# Fitting a nanobody to a helical face of DnaA

How can a binder cover a surface where greasy side chains lie among charged ones? The site on Sphingopyxis DnaA, the chromosomal replication initiator, poses this problem: its helices present leucine, isoleucine and valine alongside lysine, histidine and arginine. All structures and binding effects described here are computed, not measured.

Target sequence: MTASPLDPRQLARDADAPLAVVRFLFAAAEDDPTLVRLIRGGALDQETVKLRRAIILVSKLHAYASLPQIGRALNRDHSSIQRSLNEAIQMLVEDASFRALCRQIVQTCARFRSAA

Starting nanobody: QVQLVESGGGVVQTGDSLMLSCTVSGHTFGILVAGWFRQTPRKQREFVAAIWVGNGFTIYGNSVKGRFTVSRDNAKNMVYLRMNSLKPEDTAVYFCAVERASGGRESGYLDFNYWGQGTQVTVSS

Predicted structure:
């Protein structure tokens, strides 16, 4: 067990999830493994729910990921992901801070790719 | 620089279908998202639908989900809204909008920067 706790590739393999979705998860969590666990867990606080919604939305827009694929990355079933996506779409329309969060997640991932 | 003209509005009966068209002209390179909004005299402008040009992903407002379909013909620079099972509550001026990329910023998050003048749809009982 020498894998880093900040290893998106390991999580993507273990969850059978697209690496792109898992990288959005880690970007949203700012590479904090405690927050990764909370997002993938059952936490219902407003900020964790907002992060989860943002990850789902950017994964649909930029990773072309299916709902089951996103569900495996977030440890959630298909119906839960669909419900959260519907809520994320409402927030995208209504909330400038949510749009900014989604943009920040994608920019963080793009910055990592260009740094390579 | 981008101009949008809606067409296809009119008076229809409850239960009818109608297709709106939006002609997009001018500097059309870099359009990321096209969408439809509607406005009634008593309410704020309501989001209806959007389509991402690159991957065809679509989203819908809750009040129209399952009844309306947004689509685009890239070759013709046209955006469409197919409206089925129309209700009196769908009566509104419908606006086409696009988000065109502006330099230096990732976008596609419904920051619409070009709008049409609207077309009236009236659904009678």
């Amino acid at each position: 067990m020498t894998a880093s706790p900040l290893d998106p590739r390991q999580l993507a393999r273990d969850a059978d999830a697209p690496l792109a979705v898992v990288r959005f998860l880690f970007a949203a969590a700012e590479d904090d493994p405690t927050l990764v666990r909370l997002i993938r867990g059952g936490a219902l606080d407003q900020e964790t729910v907002k992060l989860r919604r943002a990850i789902i939305l950017v994964s649909k827009l930029h990773a072309y990921a299916s709902l089951p694929q996103i569900g495996r990355a977030l440890n959630r079933d298909h119906s839960s992901i669909q419900r959260s996506l519907n809520e994320a779409i409402q927030m995208l329309v209504e909330d400038a801070s949510f749009r900014a969060l989604c943009r920040q997640i994608v920019q963080t991932c793009a910055r990592f790719r260009s740094a390579a | 620089q981008v101009q949008l003209v809606e067409s296809g509005g009119g008076v229809v009966q409850t239960g009818d279908s109608l297709m709106l068209s939006c002609t997009v002209s001018g500097h059309t390179f870099g359009i990321l998202v096209a969408g439809w909004f509607r406005q009634t005299p008593r309410k704020q402008r309501e989001f209806v639908a959007a389509i991402w040009v690159g991957n065809g992903f679509t989203i819908y407002g809750n009040s129209v989900k399952g009844r309306f379909t947004v689509s685009r013909d890239n070759a013709k620079n046209m955006v469409y809204l197919r409206m089925n099972s129309l209700k009196p509550e769908d009566t509104a001026v419908y606006f086409c909008a696009v988000e065109r990329a502006s330099g230096g910023r990732e976008s596609g998050y419904l920051d619409f920067n070009y709008w049409g003048q609207g077309t009236q749809v009236t659904v009678s009982s």

Residues are numbered sequentially along each chain, without an antibody numbering scheme. The nanobody meets the target mainly through its CDR2 and CDR3 loops. Each mutant is made from, and compared with, the best design so far, called the parent.

## 1. Tyr109→Trp

The binder's Tyr109, in CDR3, lies against the target's Leu61, His62, Leu92, Arg99, Cys102 and Arg103, and hydrogen-bonds to His62. What does a larger ring do here?

The mutant ranks lower and is set aside. It has no reliable pose, so its contacts are unknown, but the indole may be too bulky for this space.

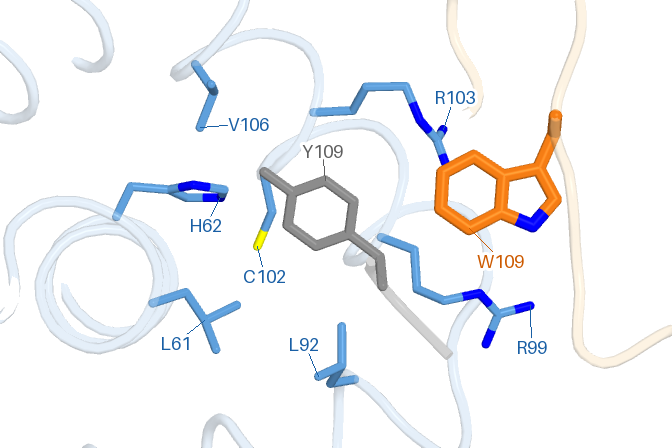
Tyr109→Trp laid onto the parent's pose, with the old side chain gray, the new one orange, and target residues including His62, Arg99 and Arg103 blue. Each close-up shows one of several predicted models, with close polar atoms joined by dashes; some don't hold up in repeat predictions, and the text doesn't count them.

## 2. Trp52→Thr

In CDR2, the binder's Trp52 rests on the target's Leu61 and Leu92. How does a small, polar residue compare?

Computed binding goes down sharply, and the parent stays. The model cannot place this mutant with confidence. Threonine probably covers too little of the two leucines to replace the broad indole.

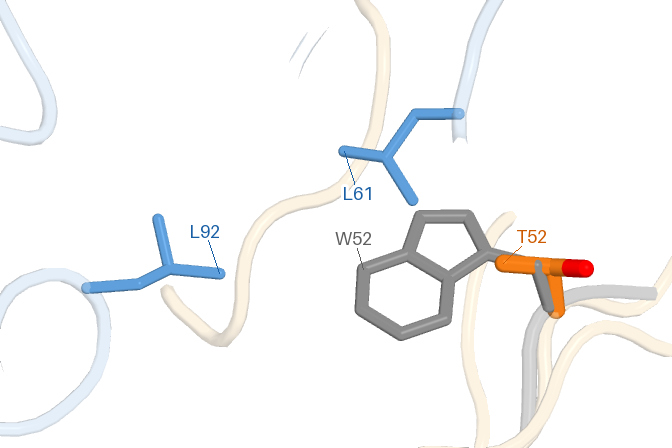
Trp52→Thr laid onto the parent's pose, beside target Leu61 and Leu92.

## 3. Glu106→Leu

The binder's Glu106, in CDR3, hydrogen-bonds through its backbone to the target's Arg103. What follows from making its side chain nonpolar?

The rank is essentially unchanged, so the parent is retained. Leucine contacts the target's Val106 and Gln107, while the backbone bond is no longer seen. The gain and loss may cancel.

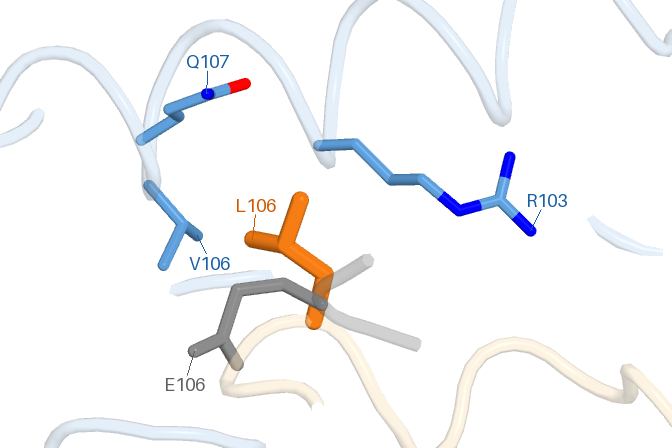
Glu106→Leu near target Arg103, Val106 and Gln107.

## 4. Gly56→Asp

The binder's Gly56, in CDR2, has no lasting contact with the target. Does an acid here matter?

The mutation is predicted to stabilize the complex, and this mutant becomes the parent. Aspartate makes no lasting contact either, and the binder's Phe57 loses its contact with the target's Lys60. The contacts do not explain the gain; loop shape or long-range attraction to the basic site may contribute.

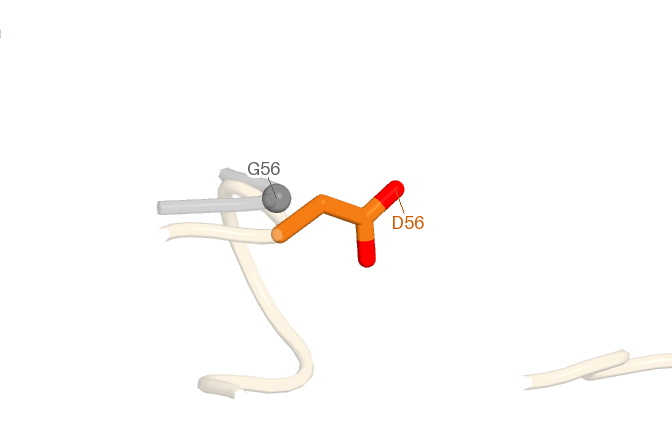
Gly56→Asp, with no target residue close enough to be drawn.

## 5. Asn55→Leu

The binder's Asn55, in CDR2, hydrogen-bonds to the backbone of the target's Leu61 and leans on Tyr64. What happens with a nonpolar residue of similar size?

The mutant ranks far lower and is dropped. No dependable pose emerges. Leucine's side chain cannot form hydrogen bonds, which suggests that filling the space is not enough.

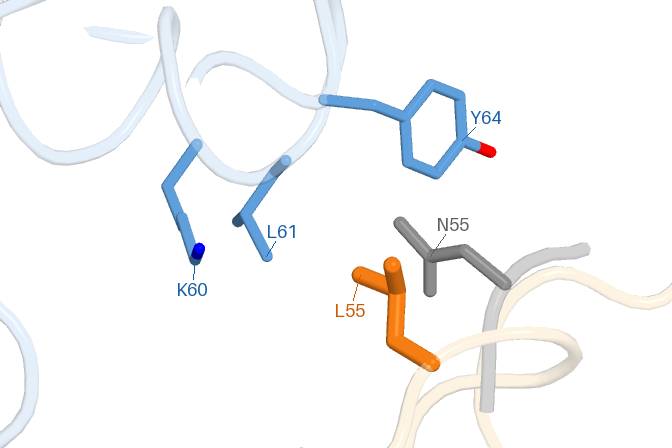
Asn55→Leu near target Lys60, Leu61 and Tyr64.

## 6. Phe57→Ser

The ring of the binder's Phe57, in CDR2, sits against the target's Leu61. How does serine fare in its place?

The mutation is predicted to destabilize the complex severely and is not kept. The pose becomes uncertain, plausibly because serine leaves a hydrophobic patch uncovered.

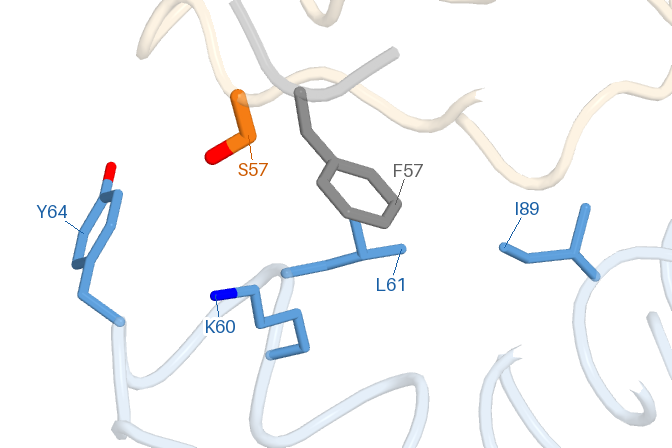
Phe57→Ser near target Lys60, Leu61, Tyr64 and Ile89.

## 7. Asn55→Asp

The binder's Asn55 still bonds to the target's Leu61 backbone and touches Tyr64. What if its amide becomes a carboxylate?

Computed binding drops steeply, leaving the parent in place. Again there is no trustworthy pose. Aspartate keeps the shape but, like leucine, lacks a side-chain hydrogen-bond donor, so asparagine probably serves by donating to a backbone carbonyl.

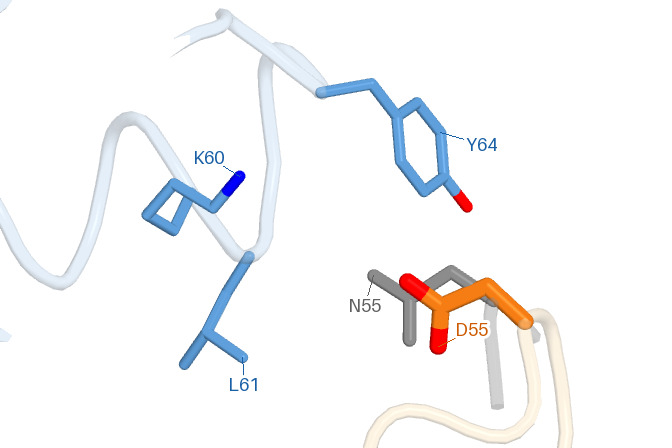
Asn55→Asp near target Lys60, Leu61 and Tyr64.

## 8. Tyr109→Ala

The binder's Tyr109 bonds to the target's His62 and contacts Leu61, Leu92, Arg99, Cys102 and Arg103. What does trimming it to a methyl group do?

This mutant ranks below the parent and is discarded. Alanine only grazes the target's Leu92, Arg99 and Arg103, although the binder's Phe57 now reaches the target's Ile89. The space at position 109 is probably underfilled.

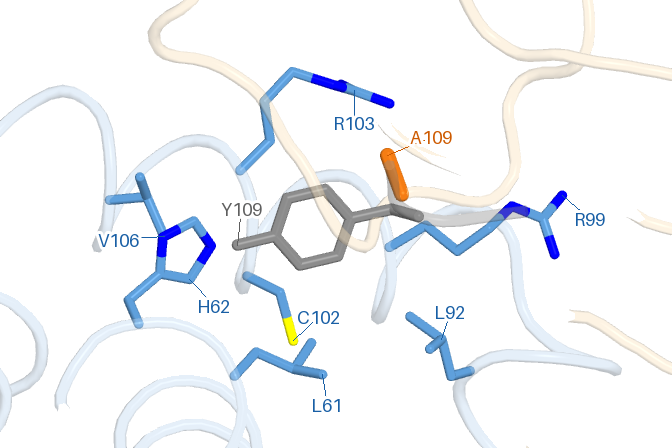
Tyr109→Ala among target residues including Leu92, Arg99 and Arg103.

## 9. Gly108→Asp

The binder's Gly108, in CDR3, has no persistent target contact. How does an acid behave this close to the target's arginines?

Computed binding goes down, and glycine stays. Aspartate merely brushes the target's Arg103. The binder's Asp111 loses its salt bridges to the target's Arg99 and Arg103, and the binder's Leu110 leaves the target's Val93. Although Phe57 regains the target's Lys60, the added side chain seems to displace CDR3 at a net cost.

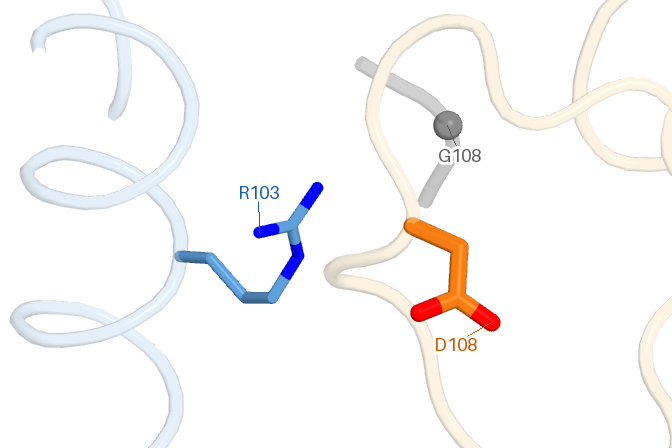
Gly108→Asp beside target Arg103.

## 10. Phe57→Leu

The binder's Phe57 covers the target's Leu61. What changes with an aliphatic side chain?

The mutant ranks lower, so phenylalanine remains. Leucine touches both Leu61 and Ile89 on the target, so lost contacts do not account for the result. Its penalty is milder than serine's, suggesting that hydrophobicity helps and a broad, flat ring helps more.

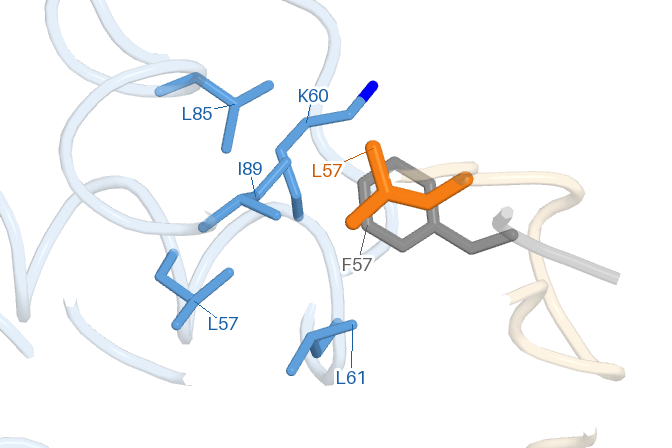
Phe57→Leu near target Lys60, Leu61, Leu85 and Ile89.

## 11. Tyr109→Ile

The binder's Tyr109 spans the target's Leu61, Leu92, Arg99, Cys102 and Arg103, with a hydrogen bond to His62. How does a branched hydrocarbon compare?

Computed binding goes up, making this mutant the new parent. Isoleucine keeps to the target's Arg99, Cys102 and Arg103, while the binder's Ser107 now makes a backbone hydrogen bond to His62 and contacts Arg103. The binder's Leu110 loses the target's Val93, and Asp111 loses its bridge to Arg99.

Isoleucine may fill the space better than alanine while, unlike the aromatic rings, letting the loop settle against the target.

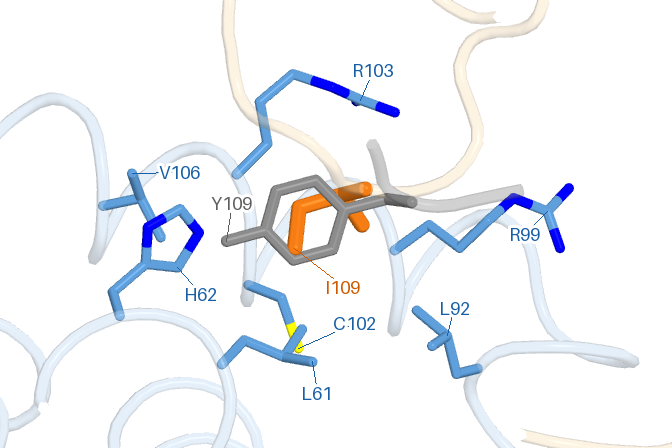
Tyr109→Ile among target residues including His62, Arg99, Cys102 and Arg103.

## 12. Leu110→Lys

The binder's Leu110, in CDR3, nestles against the target's Leu92. What does a positive charge do there?

The mutation is predicted to destabilize the complex greatly and is left behind. With no secure pose, the cause is uncertain, but lysine would bring a charge to a nonpolar contact near the target's positive Arg99.

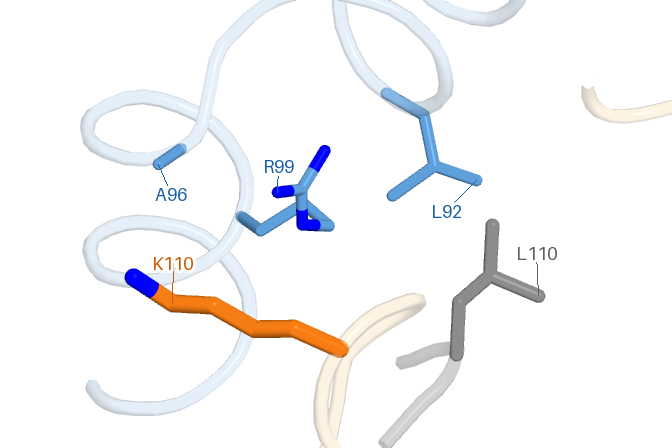
Leu110→Lys laid onto the parent's pose, near target Leu92, Ala96 and Arg99.

## 13. Ile109→Gln

The binder's Ile109 fits against the target's Arg99, Cys102 and Arg103. How does an amide perform in that space?

The mutant ranks far below the parent, which keeps isoleucine. Glutamine hydrogen-bonds to the target's His62 and touches Cys102 and Arg103, but loses Arg99. The bond apparently cannot repay the cost of putting a polar group against cysteine and the hydrocarbon stems of the arginines.

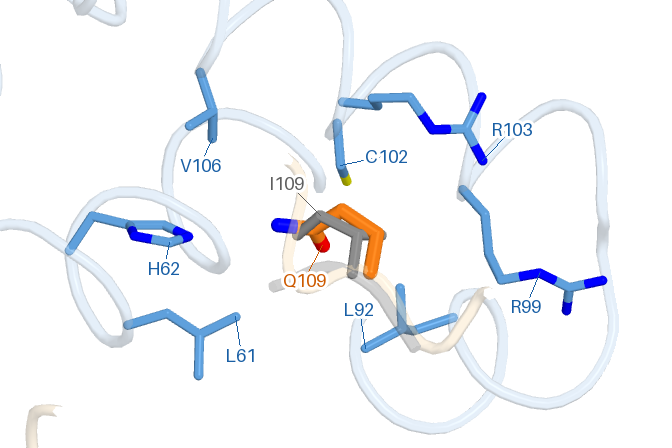
Ile109→Gln among target residues including His62, Arg99, Cys102 and Arg103.

## 14. Gly103→Asp

The binder's Gly103, in CDR3, makes no sustained contact with the target. What does an acid do at this point in the loop?

Computed binding holds about level, and the mutation is not adopted. Aspartate finds no steady partner either, so added negative charge does not appear to be a general benefit.

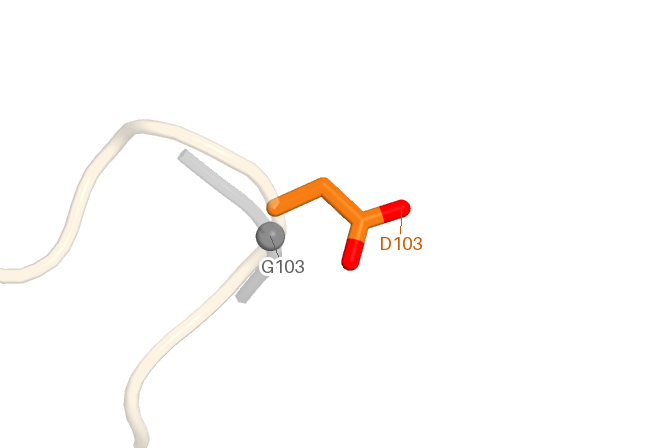
Gly103→Asp, with no target residue near enough to be drawn.

## 15. Glu106→Pro

In the current parent, the binder's Glu106 only skims the target's Gln107. What is the effect of proline's ring?

The mutant ranks higher and takes over as parent. Proline touches Gln107 just as lightly, and the binder's Phe57 regains the target's Lys60. Local contacts explain little. Since leucine made no difference in an earlier parent, the gain may come from restraining the backbone more than from removing the charge.

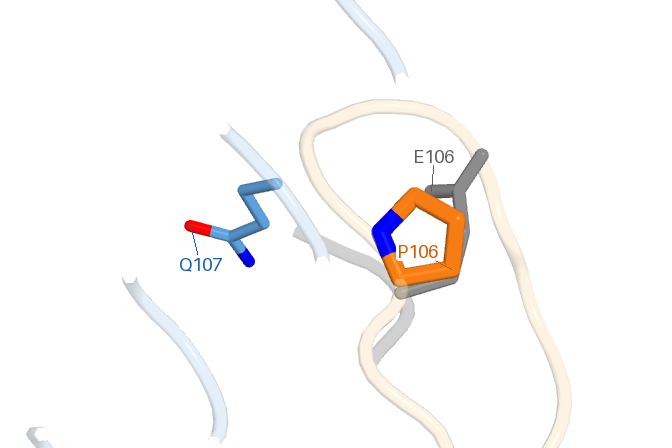
Glu106→Pro beside target Gln107.

## 16. Gly108→Thr

The binder's Gly108 now lies in faint contact with the target's Leu61 and His62. What does a small hydroxyl-bearing side chain do?

The mutation is predicted to destabilize the complex, so the parent stands. Threonine touches and hydrogen-bonds to His62, but the binder's Arg105 loses its backbone bond to the target's Gln107. As with aspartate, a side chain here seems to disturb the rest of CDR3.

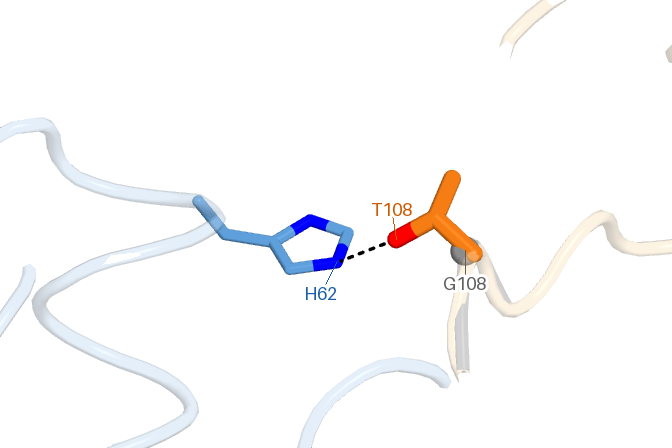
Gly108→Thr beside target His62.

## 17. Ile59→Tyr

The binder's Ile59, in CDR2, meets the target's Ile89. How does a large aromatic residue fare there?

Computed binding falls a long way, and isoleucine is retained. The model settles on no convincing pose. Tyrosine may be too long for a close contact between two aliphatic side chains.

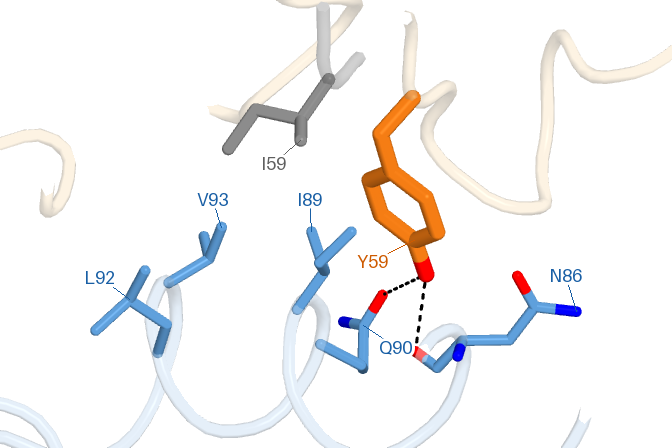
Ile59→Tyr near target Asn86, Ile89, Gln90, Leu92 and Val93.

## What the target wants

The best design carries Gly56→Asp + Glu106→Pro + Tyr109→Ile. It ranks far higher than the starting nanobody, and its predicted interface is moderately confident.

Final nanobody: QVQLVESGGGVVQTGDSLMLSCTVSGHTFGILVAGWFRQTPRKQREFVAAIWVGNDFTIYGNSVKGRFTVSRDNAKNMVYLRMNSLKPEDTAVYFCAVERASGGRPSGILDFNYWGQGTQVTVSS

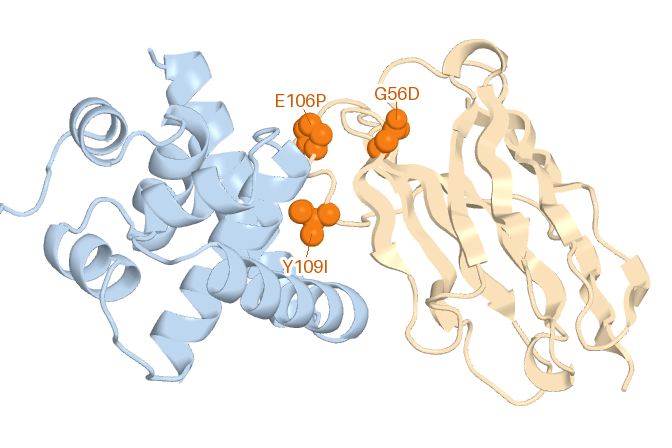
The final complex, with the target pale blue, the binder pale orange and the side chains that differ from the start as orange spheres.

The predictions favor hydrophobic cover for the target's Leu61, Ile89, Leu92 and Val93. The binder provides it with broad rings at Trp52 and Phe57, aliphatic side chains at Ile59 and Leu110, and the untested framework residue Phe47. Against the target's Arg99, Cys102 and Arg103, a medium-sized nonpolar residue, Ile109, does best among those tried.

Polar contacts appear to need precise placement. The binder's Asn55 seems to supply a donor to the target backbone, at Lys60 in the final model. The backbones of the binder's Arg105, Ser107 and Ile109 bond to the target's Gln107, His62 and Arg103, respectively, and the binder's Asp111 forms a salt bridge with Arg103. The binder's Arg105 also lies near the target's like-charged Arg111, a possible liability that remains untested.

The predictions also favor Asp56, Pro106 and Gly108 in the binder, perhaps for their effects on loop shape. They argue against shrinking the rings at 52 and 57, removing the donor at 55, adding bulk at 59 or 108, placing a positive charge at 110, or making 109 tiny, oversized or an amide. On this surface, a new hydrogen bond is not expected to help if it costs hydrophobic fit or pulls the loop out of place.